# Side-chain swaps in a minibinder against a bacterial DUF1931 family protein

The starting design was a helical minibinder of 75 residues, modelled with its first helix lying along the target, a bacterial DUF1931 family protein.

Target sequence: MSAVIGAKRLEELLRRVAGLNVDKNDIKRLTDLVGRKLNDLLVVGVRNASYNGRDIVMEPDLPITKGLQESLRQFRELEEEIELQPILDHLATYPPLERELSEDVVNMLPDLVGTLILVAARLMKTIDPDIVNPDTEMWERVEQAMDLTL

Starting design: NRRHDRRVYRRARLVARIYLAAARRKGRRLSDADARAYIERQLARLAAKGASPEVREKLRRWLTRKFDRFIREQQ

Predicted complex (target, then binder):
């Protein structure tokens, strides 16, 4: 299996769910954004676990908004397999978490990756319903929106 | 240094856990060859990040146990 299979699947996914035509630079930007936002959720999860006196991050500790929960449900209905390696490569660059993750949390993370991809794509279409080829300005707007809300 | 070794080690373990969780959730079967390829790739990444031989060998042992268990459980 080729190391580039994941990039083609992400390009196809984005075309199918949002009508976007993305290139390799867009995929890199997307995977970096998703890895960063996933790490952000985990960092907050660690803080919440600490607040509740737990040494292990449990699913309720993750700051999953109602909107993110709905997007997660929708992603699961797609039954898509996301090639995770580029996102995991980015995730590996962050400092270690101060708490371990429960198996239940670890098990949901692949779906959360796909969910964050879906959210990013839908934010683009919300900002510009006719977008097909995201440019640098669109990526900056999506990144800022996700940093503001997630 | 020791702090750097710990940092890259703990993150490598986390990403492997996520990788295996994804494989299990999708019913993907992994061969022994798949496991060896993954492990060597991760060890090469740690080496490129300057991780010591000691922590690289520690990760190899941990990943080997994790993947062996996964493969055993998929049968």
């Amino acid at each position: 299996m080729s190391a580039v299979i994941g990039a083609k699947r992400l390009e196809e996914l984005l075309r199918r769910v949002a009508g976007l035509n993305v290139d390799k630079n867009d995929i890199k930007r997307l995977t970096d954004l998703v890895g960063r936002k996933l790490n952000d959720l985990l960092v907050v999860g660690v803080r919440n676990a600490s607040y509740n006196g737990r040494d292990i991050v449990m699913e309720p500790d993750l700051p999953i908004t109602k909107g993110l929960q709905e997007s997660l449900r929708q992603f699961r209905e797609l039954e898509e397999e996301i090639e995770l390696q580029p996102i995991l490569d980015h995730l590996a660059t962050y400092p270690p978490l101060e708490r371990e993750l429960s198996e239940d949390v670890v098990n949901m993370l692949p779906d959360l990756v796909g969910t964050l991809i879906l959210v990013a794509a839908r934010l683009m279409k919300t900002i510009d319903p006719d977008i097909v080829n995201p440019d640098t300005e669109m990526w900056e707007r999506v990144e800022q929106a996700m940093d503001l809300t997630l | 240094n020791r702090r750097h070794d710990r940092r890259v080690y703990r993150r490598a373990r986390l990403v492997a856990r996520i990788y295996l969780a994804a494989a299990r959730r999708k019913g993907r079967r992994l061969s022994d060859a798949d496991a060896r390829a993954y492990i060597e790739r991760q060890l090469a990444r740690l080496a490129a990040k300057g991780a010591s031989p000691e922590v690289r060998e520690k990760l190899r042992r941990w990943l080997t146990r994790k993947f062996d268990r996964f493969i055993r459980e998929q049968q």

The middle of helix 1 rested on a hydrophobic patch formed by the target's L88, A92, L101, V106, L109 and P110. Arginines around it reached backbone groups and acidic side chains, while helix 2 added a salt bridge from R45 to the target's D89.

All structures and outcomes here were computed, and none was measured in the lab. Each variant was compared with the parent, the best design up to that point. Swapped residues always belong to the binder, and the partners they contact to the target.

## 1. Y19->R

Y19, on helix 1, only grazed Q85 and L88. The variant was predicted to bind more weakly. Arginine hydrogen-bonded to Q85, but another positive charge may have been unwelcome on this already basic helix.

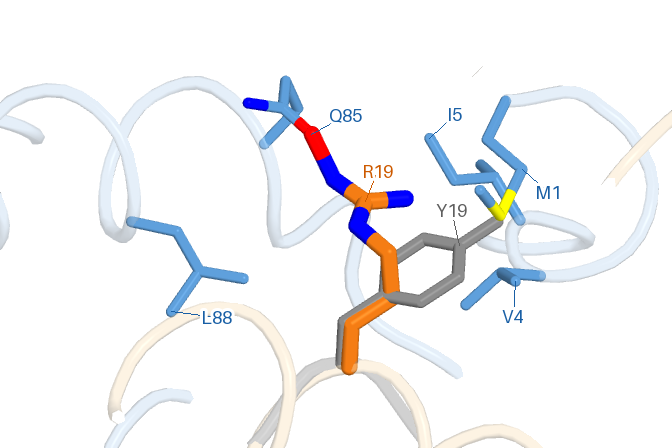
Y19->R near the target's Q85 and L88, with the old side chain in gray, the new one in orange and target residues in blue. Dashes in these pictures mark polar contacts in a single prediction; a bond that most other predictions lack is treated as absent in the text.

## 2. R25->I

R25, late in helix 1, packed against D111 and formed a salt bridge with it, despite the target's R76 nearby. With isoleucine, the design was expected to be a much weaker binder. No reliable pose emerged, probably because a short, nonpolar side chain could not pair with the aspartate.

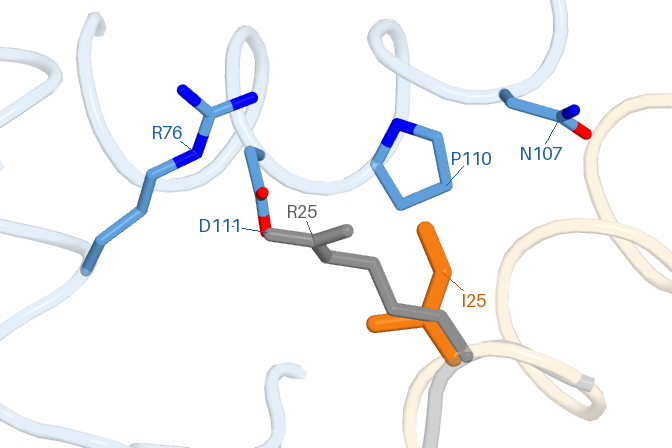
R25->I, overlaid on the parent's pose, with the target's R76, N107, P110 and D111.

## 3. A21->G

A21 sat against V106. Removing its methyl group gave a variant predicted to bind far more weakly. Glycine merely brushed N107, and the binder lost R25's packing on D111 and K26's hydrogen bond to the E80 backbone. Its flexibility may have loosened this end of the helix.

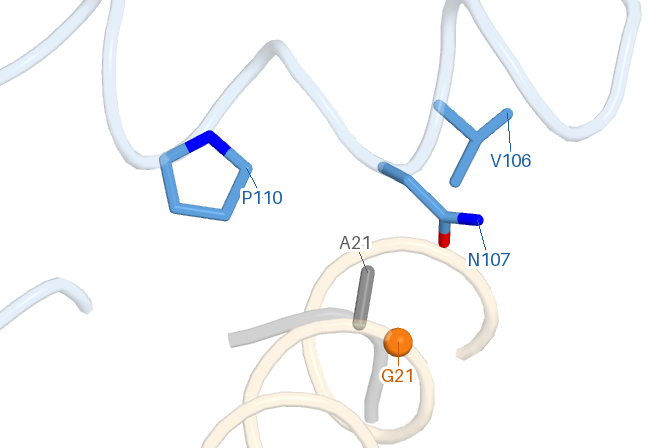
A21->G beside the target's V106, N107 and P110.

## 4. R10->S + K49->R

R10 packed on P96, hydrogen-bonded to the L97 backbone and paired with E100, while K49, on helix 2, scarcely reached A92. This variant was expected to be a much stronger binder and became the parent.

Serine kept only a faint touch on P96. R49 hydrogen-bonded to the A92 backbone, and the binder's R25 gained a bond to the N107 backbone. Less crowding among helix 1's arginines or the new bonds could have helped, but neither swap was tested alone.

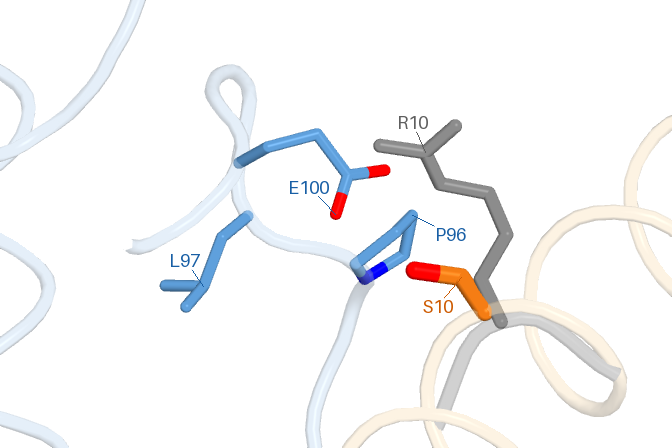
R10->S with the target's P96, L97 and E100.

## 5. R11->L + R25->Y

R11 hydrogen-bonded to N39 and the backbone of L91, Y94 and P95, and packed on A92 and Y94. R25 held D111 and the N107 backbone. Predicted binding was far weaker, and the variant found no dependable placement. Losing both polar anchors was the likely cause, though their shares could not be separated.

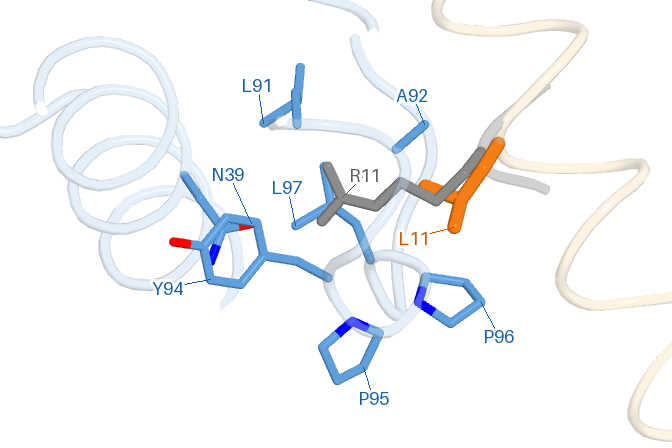
R11->L with the target's N39, L91, A92 and the Y94 to L97 loop.

## 6. Y19->Q

Y19 lay at the rim, in light contact with Q85 and L88. The variant was predicted to bind about as tightly as the parent, which was kept. Glutamine hydrogen-bonded to Q85 and packed on L88, while the binder's V15 and R49 lost their contacts with A92. Since arginine had also bonded to Q85, its charge or length probably explained its poorer showing.

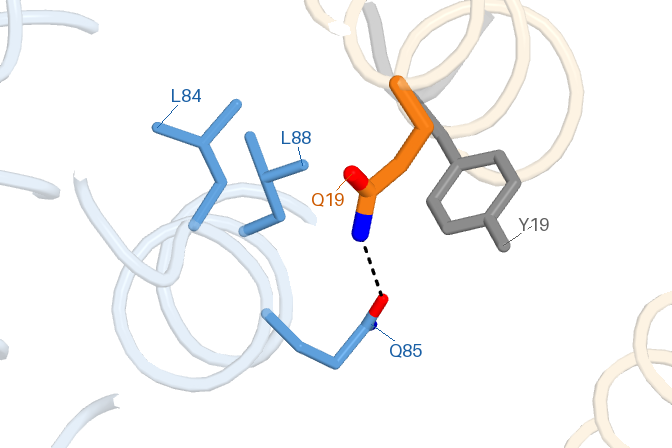
Y19->Q beside the target's L84, Q85 and L88.

## 7. R7->D + R13->K

R7 lay against P95 and P96, and R13 formed a salt bridge with E100. Expected binding was essentially unchanged, so the parent stayed. Aspartate still packed on P96, while lysine made no lasting contact. Neither arginine appeared essential.

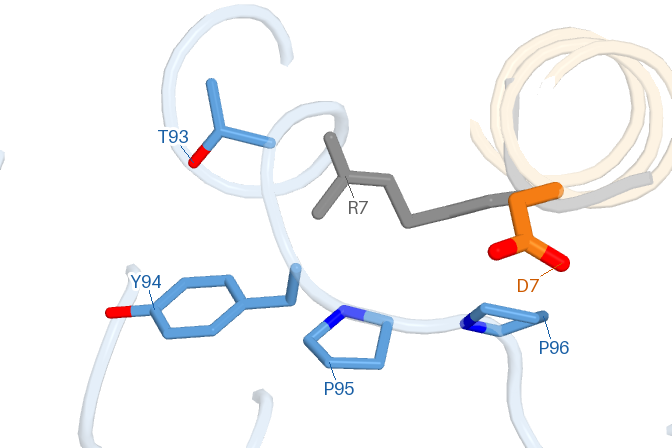
R7->D along the target's T93, Y94, P95 and P96.

## 8. I18->A

I18 nestled among L88, L109 and P110, at the center of the hydrophobic patch. The alanine variant was expected to be a far weaker binder. It still touched both leucines but lost P110, and probably left a cavity.

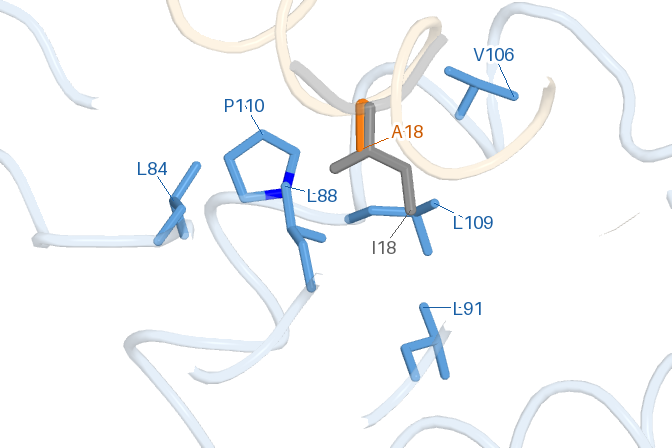
I18->A among the target's L84, L88, L91, V106, L109 and P110.

## 9. R11->F

R11 tied N39 and the backbone from L91 to P95 into a hydrogen-bond network. This swap was predicted to weaken binding greatly. Phenylalanine packed on L91 and A92 but could donate no side-chain hydrogen bonds, and the binder's V15 and R49 lost A92. Nonpolar bulk seemed a poor substitute for the guanidinium group.

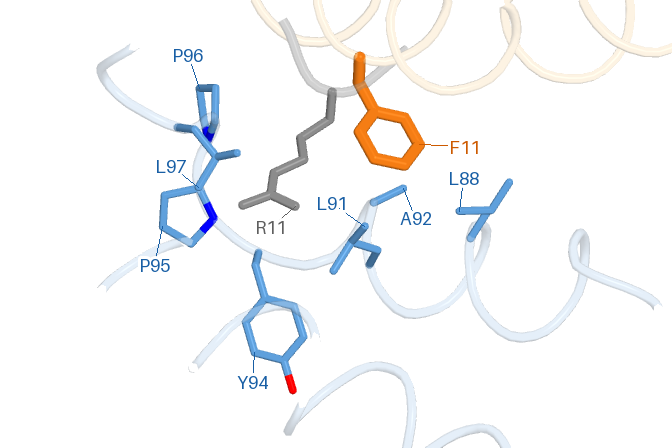
R11->F with the target's L88, L91, A92 and the Y94 to L97 loop.

## 10. V15->L + R25->K

V15 packed on L88 and A92, and R25 engaged D111 and N107. Together, the swaps gave a design predicted to bind much more weakly. Leucine kept valine's partners and lysine kept the salt bridge, but the backbone bonds to N107 and, from R49, to A92 disappeared. Leucine may have been too large, though this pair could not establish that.

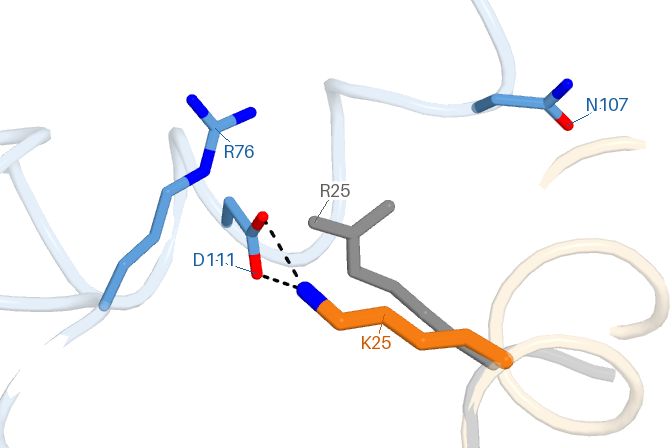
R25->K with the target's R76, N107 and D111.

## 11. A22->L

A22 rested on P110. With leucine there, the design was expected to be a much weaker binder. The larger side chain kept P110 and also reached L84, so the contacts did not explain the loss. Crowding in a tight space was one possibility.

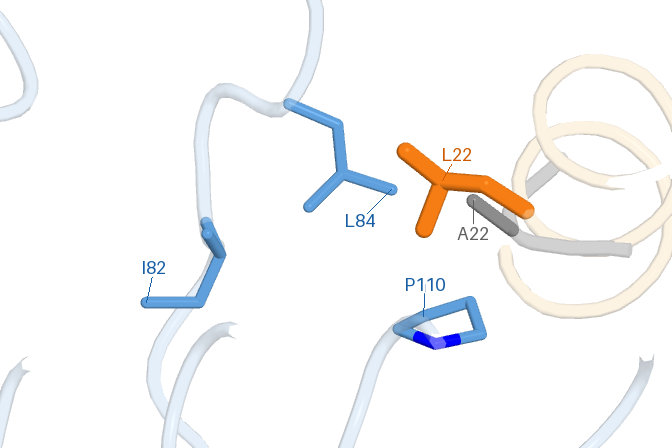
A22->L near the target's I82, L84 and P110.

## 12. A21->S + R49->K

A21 packed on V106, and R49 bonded to the A92 backbone. Predicted binding barely moved, and the parent was retained. Serine hydrogen-bonded to N107, while lysine hardly reached A92. Unlike glycine, serine kept a beta carbon, which may have been enough. The result also hinted that R10->S had driven the gain in variant 4, unless S21 was compensating for the loss of R49.

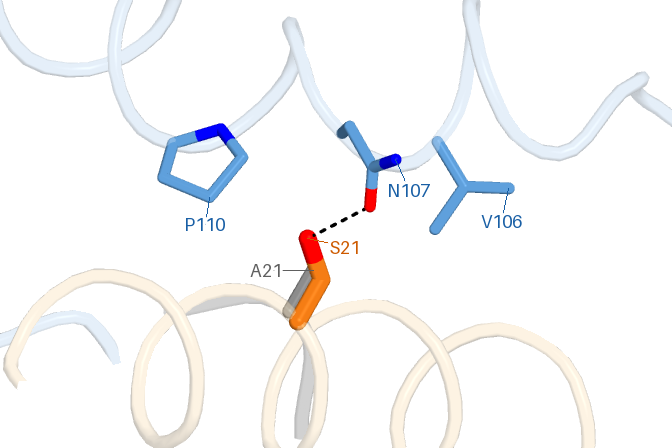
A21->S beside the target's V106, N107 and P110.

## 13. R41->Y

R41, on helix 2, had no persistent contact with the target. The tyrosine variant was predicted to bind more tightly and became the parent. Y41 packed on Q85 and D89 and hydrogen-bonded to D89. The binder's R45 and R7 also gained bonds to the backbone of D89 and T93, respectively. A flat ring with a hydroxyl tip apparently suited this polar surface and brought more of helix 2 into the interface.

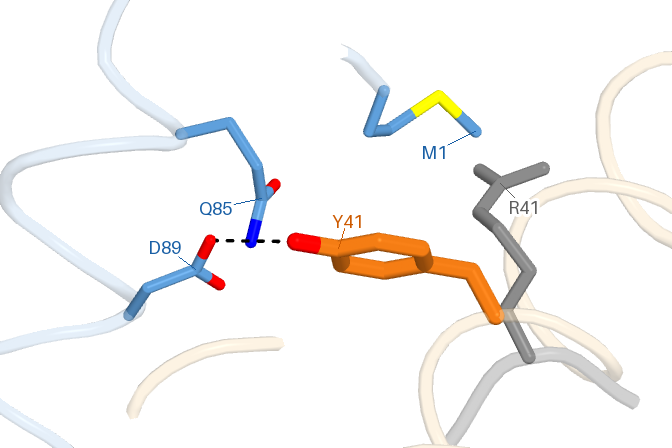
R41->Y with the target's M1, Q85 and D89.

## 14. I18->T

I18 filled the space between L88, L109 and P110. Threonine made for a weaker binder in the prediction. It kept all three partners, although the binder's V15 lost contact with L91. Being smaller and partly polar, it probably filled this greasy site less well.

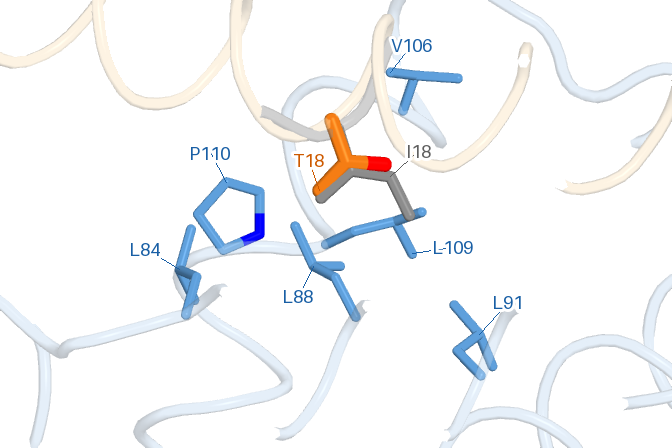
I18->T among the target's L84, L88, L91, V106, L109 and P110.

## 15. R11->F + A21->G

R11 anchored the binder at N39 and the nearby loop, and A21 touched V106. The combination was expected to bind far more weakly, as each swap had alone on an earlier parent. The pose shifted, with F11 packing on L88 and A92 and G21 just brushing N107. The binder picked up contacts with A3, I5 and E81, but these apparently did not make up for losing R11's bonds and the packing of L14 on L101 and V15 on L88.

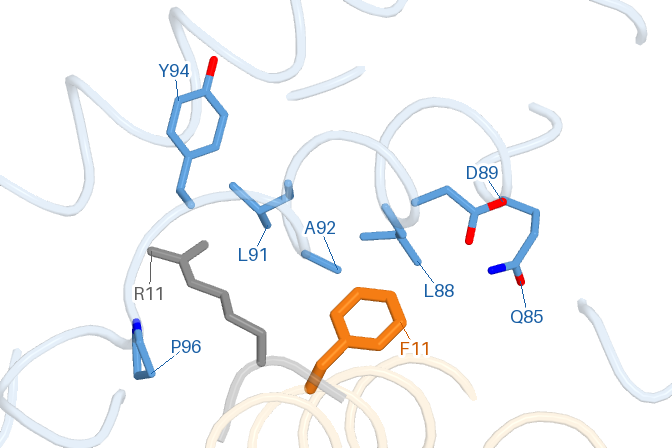
R11->F with the target's Q85, L88, D89, L91, A92, Y94 and P96.

## 16. R17->K + R25->K

R17 paired with E100 and E103, bonded to the L101 backbone and packed on V106, while R25 held D111 and N107. The variant was predicted to bind about as well as the parent, which was kept. K17 retained only the E100 salt bridge, and the binder's L14 lost L101, but K25 preserved both of arginine's partners. This made V15->L the likelier cause of the loss in variant 10, although the parents differed.

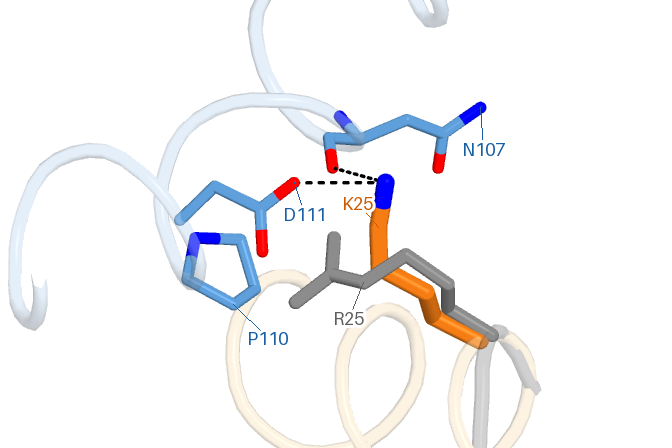
R25->K with the target's N107, P110 and D111.

## The best design and what the target favors

Variant 13 was the best overall. It carried R10->S + R41->Y + K49->R and was predicted to bind far more tightly than the starting design, with a confidently modelled interface.

Final design: NRRHDRRVYSRARLVARIYLAAARRKGRRLSDADARAYIEYQLARLAARGASPEVREKLRRWLTRKFDRFIREQQ

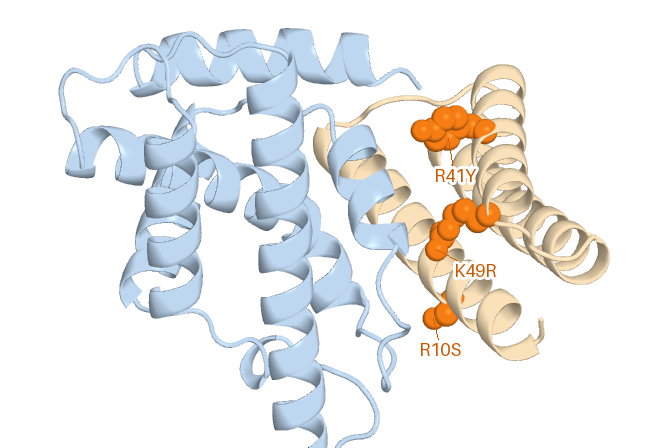
The final complex, with the target in pale blue, the binder in pale orange and side chains that differ from the start as orange spheres.

The predictions favored a closely fitted hydrophobic face on helix 1, with isoleucine at 18 against the target's L88, L109 and P110, alanine at 22, and probably valine at 15. Position 21 suited alanine and appeared to accept serine. This face was flanked by two anchors: arginine at 11, bonding to N39 and the backbone around Y94, and a positive side chain at 25, pairing with D111. On helix 2, tyrosine at 41 was favored against Q85 and D89. Positions 7, 13, 17 and 49 looked more forgiving in paired swaps, and position 10 did not need arginine.

The predictions argued against nonpolar replacements for either anchor, a smaller or polar residue at 18, glycine at 21, arginine at 19, and extra bulk at 22 and probably 15.